# Editing a nanobody against the chaperone SycN

The surface covered by this nanobody took in a short helix and the loop after it, a strand and its adjoining turn, and one face of a helix near the C-terminus. It belonged to the type III secretion chaperone SycN from Verrucomicrobiaceae.

Target: MTSLFDETLAEFGRSIGMEGLALRENNALMLDMQRLGTLAVELIGERSEDVSISLIRQIETPDESACARLLELCHYRAPAPFPARVGWTRSGQLLFAVRMDGYLFTLPNMHQALDWLTSLHDQSSTFVRSA

Starting nanobody: QVQLVESGGGLVQAGGSLRLSCAASGFTFRYSDVHWYRQAPGKEREWVAAIYGGGGRTHYADSVKGRFTISRDNAKNTVYLQMNSLKPEDTAVYYCNVELPTISPEENNYWGQGTQVTVSA

A model of the two together, with the target as the first chain:
Amino acid sequence: MTSLFDETLAEFGRSIGMEGLALRENNALMLDMQRLGTLAVELIGERSEDVSISLIRQIETPDESACARLLELCHYRAPAPFPARVGWTRSGQLLFAVRMDGYLFTLPNMHQALDWLTSLHDQSSTFVRSA
Amino acid sequence: QVQLVESGGGLVQAGGSLRLSCAASGFTFRYSDVHWYRQAPGKEREWVAAIYGGGGRTHYADSVKGRFTISRDNAKNTVYLQMNSLKPEDTAVYYCNVELPTISPEENNYWGQGTQVTVSA
């Protein structure tokens, strides 16, 4: 049952000034959020029952100490609304992602997730240079 | 329904100050890049300042650097332009512009109606 996902995504779209926001055929959506980064929303899991929300920014290749600090940022932070992971795209862009159960994918949780992913990227900018 | 309302314009003497406001309703500014532009009679519209989503980095046209400050108040969903040391050449209609997220390379932006700023010698 996907109507909750569809409703939440449409509501999120309206909250940011976009009508008719929906997942594409590959159960994923990518938004160019300008300077905020690229926002990706995907259905994941074997039954497409969970949601992955990612924010991606282009960075200069980090050195070894910056990589360690990125890992610590996700490991030692104060309580987070959702578990977060750091990673890289194939092209080397910095990615922070959260995963939530589908029934938790609500408009408030989507905004909270986006705010948190934004905060992680902003915190990382003190030791990682944008490209 | 996206709405932008500028306010704060008026008549002021050279050397004076004004603060312009751009209030959004129907969506939130904090994820979006917001710009101020201005247009004097008989001239092309000119970019003035920007405040970006996320970290809120700011940029200014050379003609206003050091005199104008752009800022945001996310609780009020409002962006401000503080204009100090105003000069007669700052006389223009000032417009707020927001760039919204896109799925494709198409532009998705909105303009306010503008607010008049007049600086007398």
């Amino acid at each position: 049952m996907t109507s909750l996902f569809d409703e939440t995504l449409a509501e999120f779209g309206r909250s940011i000034g976009m009508e008719g926001l929906a997942l594409r055929e590959n159960n994923a959506l990518m938004l160019d959020m300008q300077r905020l980064g690229t926002l990706a929303v995907e259905l994941i899991g074997e039954r497409s029952e969970d949601v992955s929300i990612s924010l991606i920014r282009q960075i200069e290749t980090p050195d070894e100490s910056a990589c360690a600090r990125l890992l610590e940022l996700c490991h030692y932070r104060a309580p987070a609304p959702f578990p977060a992971r750091v990673g890289w795209t194939r092209s080397g862009q910095l990615l922070f992602a959260v995963r939530m159960d589908g029934y938790l994918f609500t408009l408030p949780n989507m905004h909270q997730a986006l705010d948190w992913l934004t905060s992680l990227h902003d915190q990382s900018s003190t030791f990682v240079r944008s490209a | 329904q996206v709405q932008l309302v500028e306010s704060g314009g008026g008549l002021v003497q050279a050397g004076g100050s004004l603060r312009l406001s751009c209030a959004a309703s129907g969506f939130t500014f904090r994820y979006s890049d917001v710009h101020w532009y201005r247009q004097a009679p008989g001239k092309e519209r000119e970019w003035v300042a920007a405040i970006y989503g996320g970290g809120g980095r700011t940029h200014y046209a050379d003609s206003v650097k050091g005199r104008f400050t752009i800022s945001r108040d996310n609780a009020k969903n409002t962006v401000y332009l503080q204009m100090n040391s105003l000069k007669p050449e700052d006389t223009a209609v000032y417009y707020c512009n927001v760039e919204l997220p896109t799925i494709s390379p198409e532009e998705n932006n909105y303009w306010g109606q503008g607010t008049q700023v007049t600086v007398s010698a």

All structures and outcomes here were computed, with each interface judged from a model and nothing measured. Numbering runs sequentially along each chain, without an antibody scheme, and edited residues always belong to the binder.

## CDR1, CDR2 and the target's helices

The first trial combined Y31V, D33S and G55K. Y31 lay among target I16, M33, L36, H111 and L114, hydrogen bonding to H111 and D115. D33 rested against target Q34 and R35, and G55 grazed target D122. With these edits, the binder was predicted to hold the target far less firmly. No reliable pose emerged. Valine lacks tyrosine's reach and hydroxyl, a plausible cause, though the other edits may have contributed.

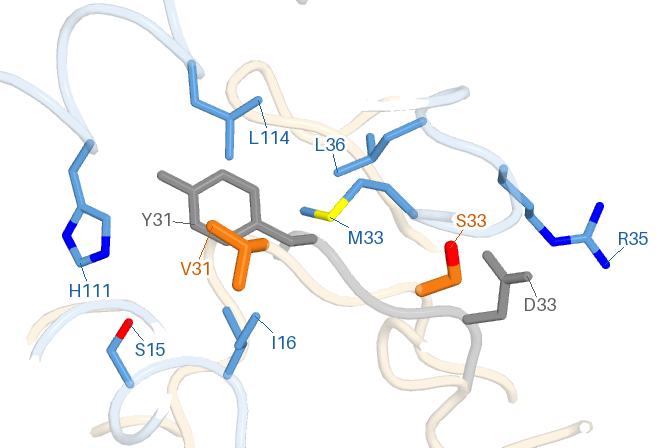
Y31V and D33S near target I16, M33, R35 and H111, with old side chains gray, new ones orange and target residues blue. In every panel, a dashed line is a polar contact in that particular model; a bond that most other predictions lack is treated as absent in the text.

The second trial made F27L, G54I and N108Y. F27 leaned on target I16, G54 skirted target L36, T118 and D122, and N108 brushed target G17 and M18. The computed call was far worse. The model could not place the binder with confidence, perhaps because a branched isoleucine crowded the space beside G54.

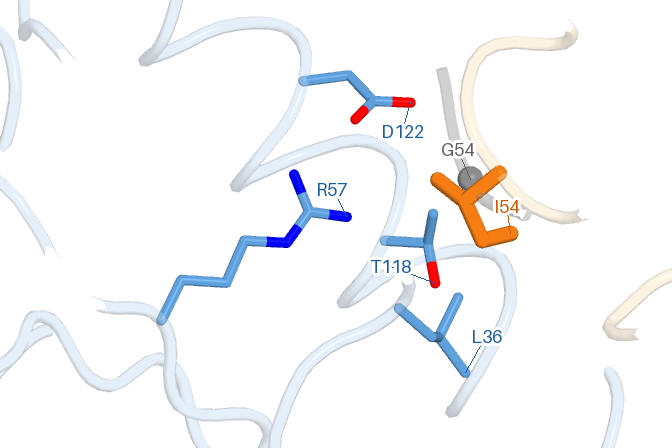
G54I near target L36, T118 and D122.

The third trial brought R30K, Y31F and G53D. R30 formed a salt bridge with target D115, Y31 occupied its pocket, and G53 just reached target L36. In the prediction, the set appeared to impair binding severely, leaving no trustworthy pose. Even conservative swaps can cost something: phenylalanine cannot make tyrosine's side-chain hydrogen bonds, and lysine offers fewer donors than arginine. A new charge beside target L36 was another suspect.

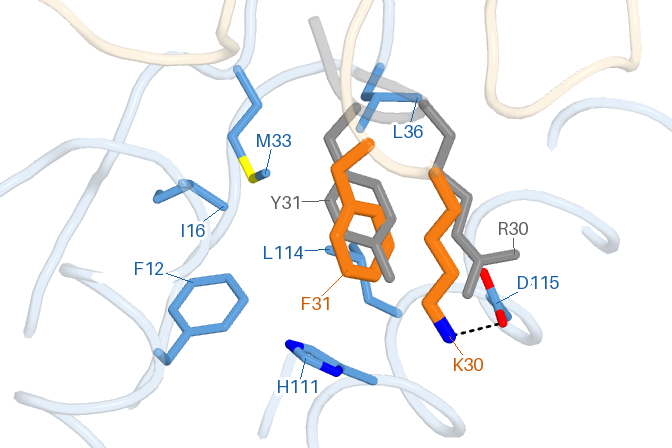
Y31F and R30K near target H111, L114 and D115.

## CDR3 and the target's strand and loop

The fourth trial tested T28I, L100Q and T102V. T28 and T102 made backbone-to-backbone hydrogen bonds with target S15 and D32, respectively, while L100 lay against target G17. Against the target, the modelled variant performed far worse than the best design so far, still the starting nanobody. Its pose was uncertain. Backbone bonds can survive a side-chain swap, so the contacts offered no clear explanation.

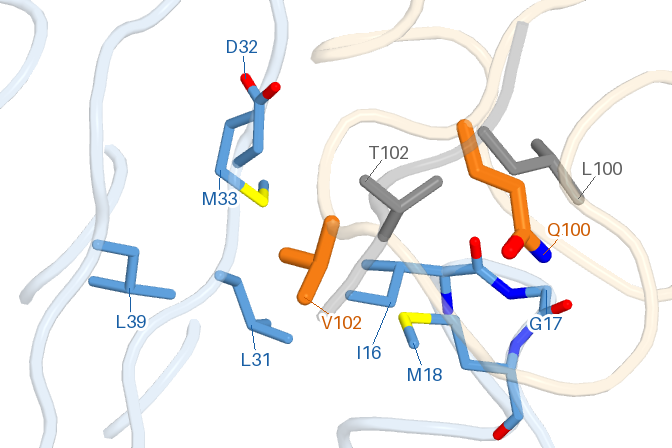
T102V and L100Q near target G17 and D32, with the variant laid onto the earlier design's pose.

The fifth trial introduced Y52E, G55Y and I103R. Y52 touched and hydrogen bonded to target R35, G55 grazed target D122, and I103 nestled against target M18, L21, L29 and L31. Were the binder to take on these edits, the predicted result would be a large improvement in binding, and all three were carried forward.

E52 formed a salt bridge with target R35, as did the unedited D33. Y55 lay against target D122, and R103 kept contact with target M18 while hydrogen bonding to the backbone of E19. L100 exchanged its contact with target G17 for a backbone hydrogen bond to Q34, and Y31 lost its bond to target D115. Charge pairing at target R35 probably helped, as may arginine's ability to offer both a long hydrocarbon stem and a polar tip, but no edit was isolated.

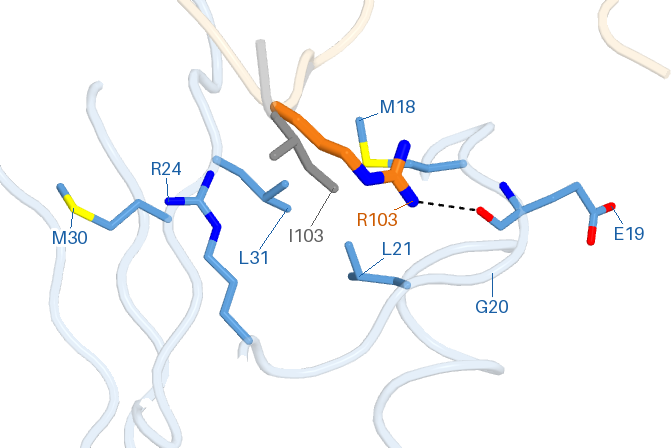
I103R beside target M18, E19, G20 and L21.

## The rim at target S15 and D122

The sixth trial applied T28Y, Y55G and P105S to this new design. T28 held its backbone bond to target S15, Y55 rested on target D122, and P105 lightly touched target D32. With these edits, the binder was expected to hold the target less firmly. Y28 kept the backbone bond and added contact with target S15, G55 had no steady partner, and S105 still skimmed target D32. Either the lost contact at 55 or the bulk at 28 could have been responsible.

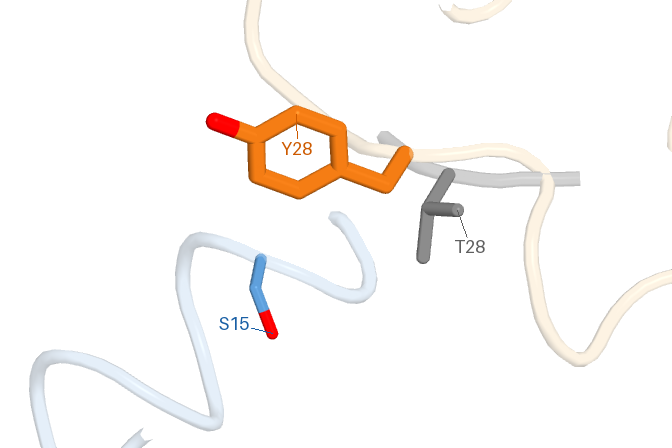
T28Y beside target S15.

The seventh trial paired T28Y and Y55G with R57S, removing an arginine that brushed target D122 and S125. The predicted call was far worse than the best design so far, with no dependable pose. Because this variant differed from the sixth only at 57 and 105, the steeper fall suggested that R57 mattered beyond its light contacts, that S105 helped, or both.

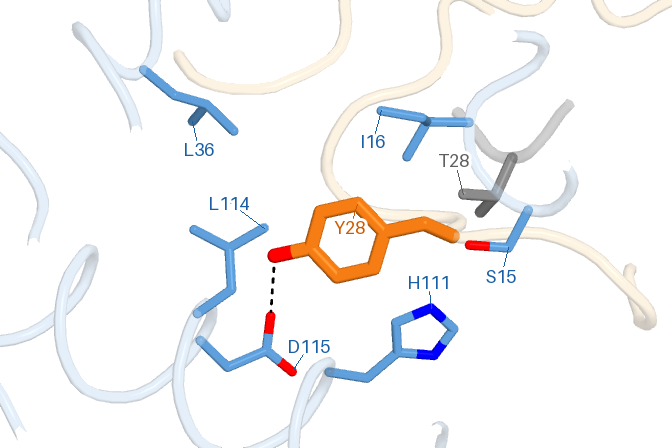
T28Y, with target S15, I16 and H111 drawn.

## The pocket beside target H111

The eighth trial made Y31L, G53D and T102V. Y31 filled its pocket and hydrogen bonded to target H111, while G53 and T102 made backbone bonds to target R35 and D32, respectively. These edits appeared to impair predicted binding greatly, and the binder found no convincing placement. Leucine preserved hydrophobicity without the ring or hydroxyl, although both companion edits had also featured in earlier losses.

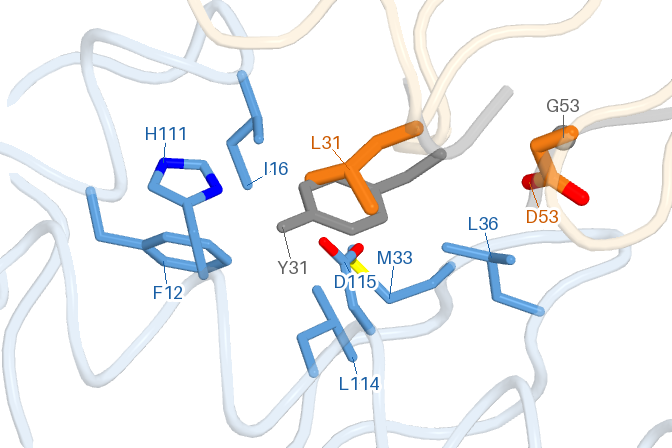
Y31L and G53D, with target I16, M33, L36 and H111.

The ninth trial combined T28L, Y31K and R103D. T28 bonded to the backbone of target S15, Y31 sat in its pocket, and R103 met target M18 and E19. The variant was computed to perform far worse than the best design so far, and its pose was unresolved. Lysine would put a charge among hydrophobic side chains, and aspartate might be repelled by target E19.

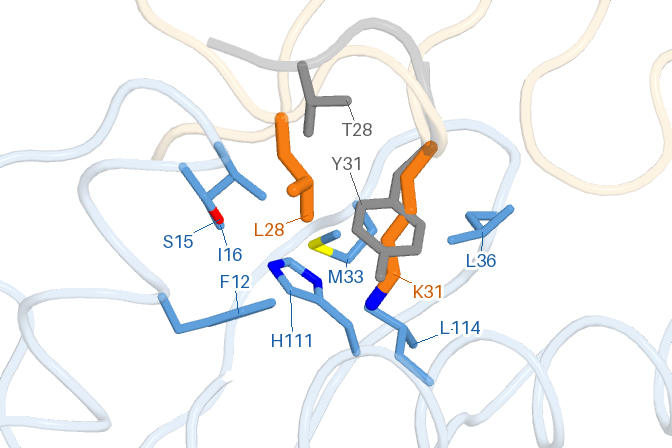
Y31K and T28L near target S15, I16 and M33, with the variant laid onto the earlier design's pose.

## Around target R35 and D122

The tenth trial tested F29L, Y55G and P105S. F29 had no lasting target contact, Y55 lay against target D122, and P105 grazed target D32. Taking on these edits was predicted to improve binding, and the variant became the best design so far.

L29 still made no steady contact, S105 still grazed target D32, and G55 gained a backbone hydrogen bond to target D122. F27 reached target G17 and Y31 regained its bond to target D115. R30 lost contact with target H111, and D33 traded its salt bridge with target R35 for a bond to that residue's backbone. The sixth trial shared Y55G and P105S, so the difference lay in having F29L instead of T28Y. Leucine may have reseated CDR1 indirectly, or keeping T28 may have let the shared edits pay off.

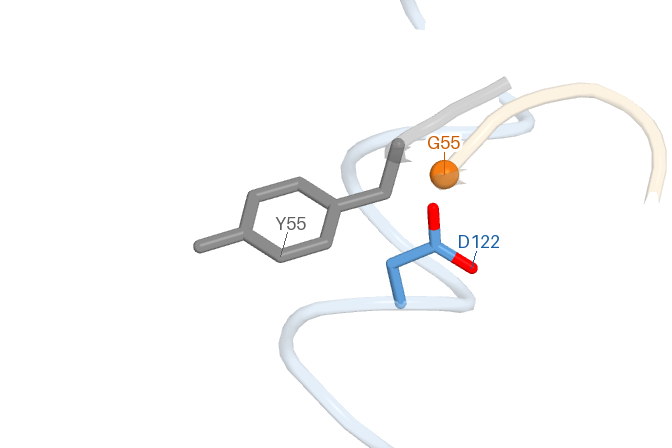
Y55G beside target D122.

The eleventh trial brought G26S, G53M and G55Y. These glycines respectively brushed target R14, brushed target L36 and bonded through the backbone to target D122. With the edits, the modelled binder held the target far less firmly. S26 still only skimmed target R14, M53 met target Q34, and Y55 lay against target D122. D33 recovered its salt bridge, but F27 lost target G17, and Y31 lost its bonds to target D115 and the H111 backbone. Since Y55 had been part of an earlier gain, methionine's bulk seemed a likelier cause.

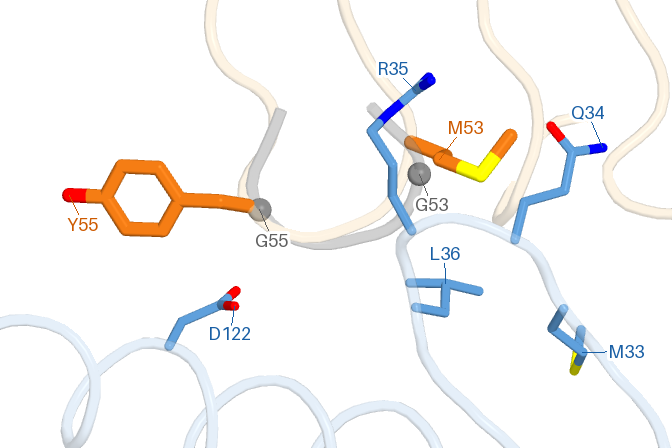
G53M and G55Y near target Q34, R35, L36 and D122.

The twelfth trial made F27Y, D33I and G54R. F27 covered target I16 and G17, D33 touched target R35 and bonded to its backbone, and G54 skirted target L36, T118 and D122. The computed call was far worse, without a credible pose. Isoleucine could not supply aspartate's hydrogen bond, and arginine may have been too large at 54.

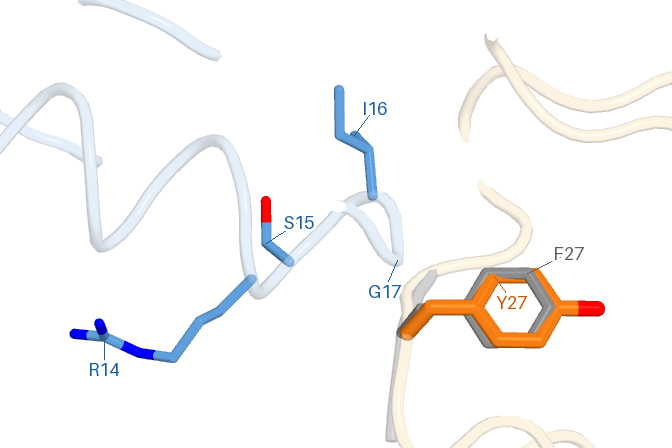
F27Y beside target R14, S15, I16 and G17.

## The patch formed by target I16, M18 and M33

The thirteenth trial introduced D33N, G53A and P101V. D33 engaged target R35, G53 grazed target L36, and P101 sat against target I16, M18 and M33. In the model, the set appeared to impair binding sharply. N33 only brushed target R35, and A53 remained in light contact with target L36. V101 kept target M33 and gained a backbone bond to Q34, but lost I16 and M18, while F27 lost target I16 and G17. Removing proline's rigidity or aspartate's charge may have shifted the binder.

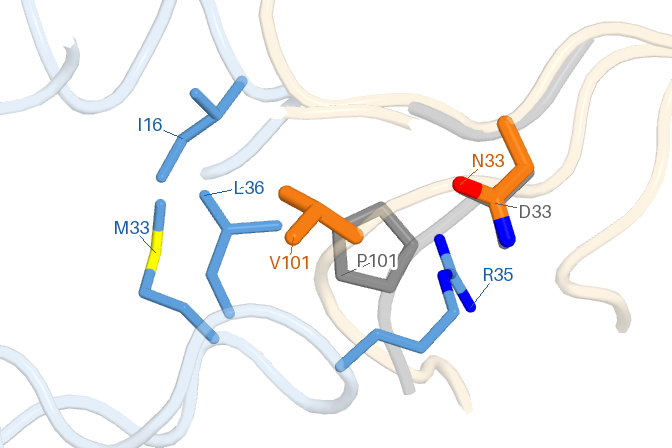
P101V and D33N near target I16, M33 and R35, with the old binder laid onto the new pose.

The fourteenth trial combined R57Y, P101K and S104R. R57 grazed target S125, P101 covered the hydrophobic patch, and S104 grazed target D32. The predicted performance was far worse than that of the best design so far. Y57 had no steady contact, K101 merely skimmed target D32, M33 and Q34, and R104 reached target M18. Y31 gained contact with target F12 but lost its bonds to D115 and the H111 backbone. A flexible, charged lysine probably suited the patch poorly.

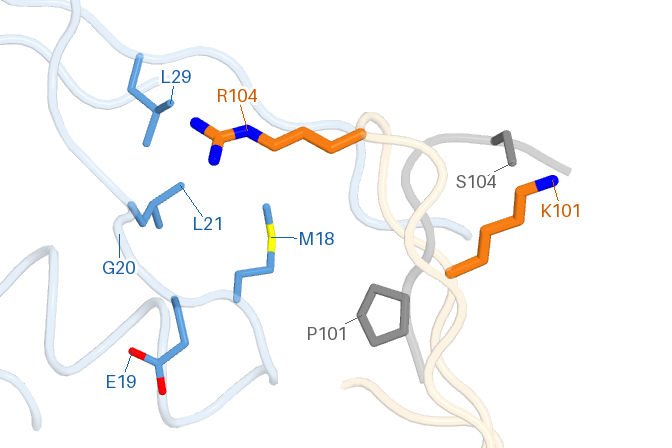
P101K and S104R near target M18, E19 and L21, with the old binder laid onto the new pose.

The fifteenth trial tested F27Y, Y31A and R103S. F27 lay against target I16 and G17, Y31 filled its pocket, and R103 touched target M18 and bonded to the G20 backbone. Were the binder to adopt these edits, the expected result would be a large loss of binding. No pose could be trusted, plausibly because alanine and serine were too short to replace the contacts they removed.

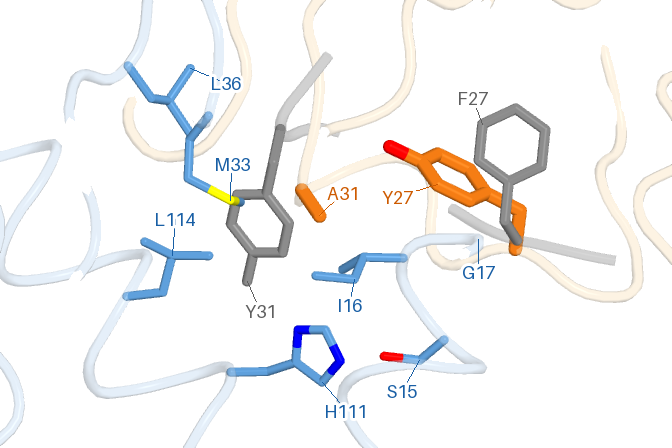
Y31A and F27Y near target I16, G17, M33 and H111.

## What this target wants

The best design overall came from the tenth trial. It carried F29L, Y52E, I103R and P105S, with position 55 back to glycine. It was predicted to bind far better than the start, though its modelled interface was only moderately confident.

Final nanobody: QVQLVESGGGLVQAGGSLRLSCAASGFTLRYSDVHWYRQAPGKEREWVAAIEGGGGRTHYADSVKGRFTISRDNAKNTVYLQMNSLKPEDTAVYYCNVELPTRSSEENNYWGQGTQVTVSA

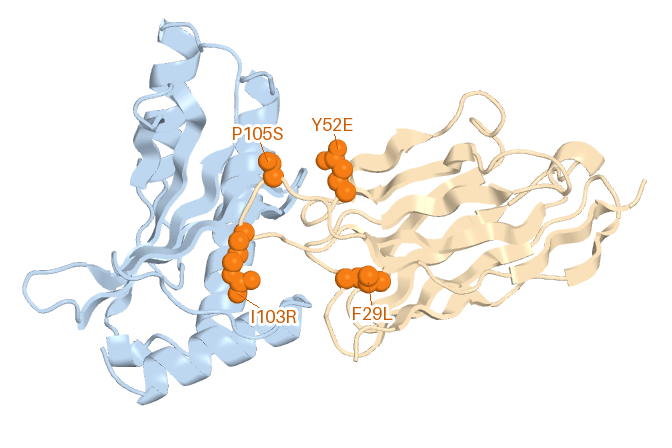
The whole final complex, with the target pale blue, the binder pale orange and side chains that differ from the start as orange spheres.

The predictions favored tyrosine at binder position 31, with its ring among target I16, M33, L36 and L114 and hydrogen bonds to H111 and D115. They favored F27 and P101 over the hydrophobic surface around target I16, and T28 and T102 bonding through their backbones to target S15 and D32. Complementary polar groups surrounded this core: binder R30 at target D115, acidic D33 and E52 at target R35, and the long R103 side chain across target M18 to the loop backbone.

The predictions disfavored variants that replaced Y31 or P101, neutralized D33, shortened R103 or enlarged G53 or G54, whereas both glycine and tyrosine at 55 appeared in improved designs. Because edits always came in groups, these preferences remain inferences about individual positions.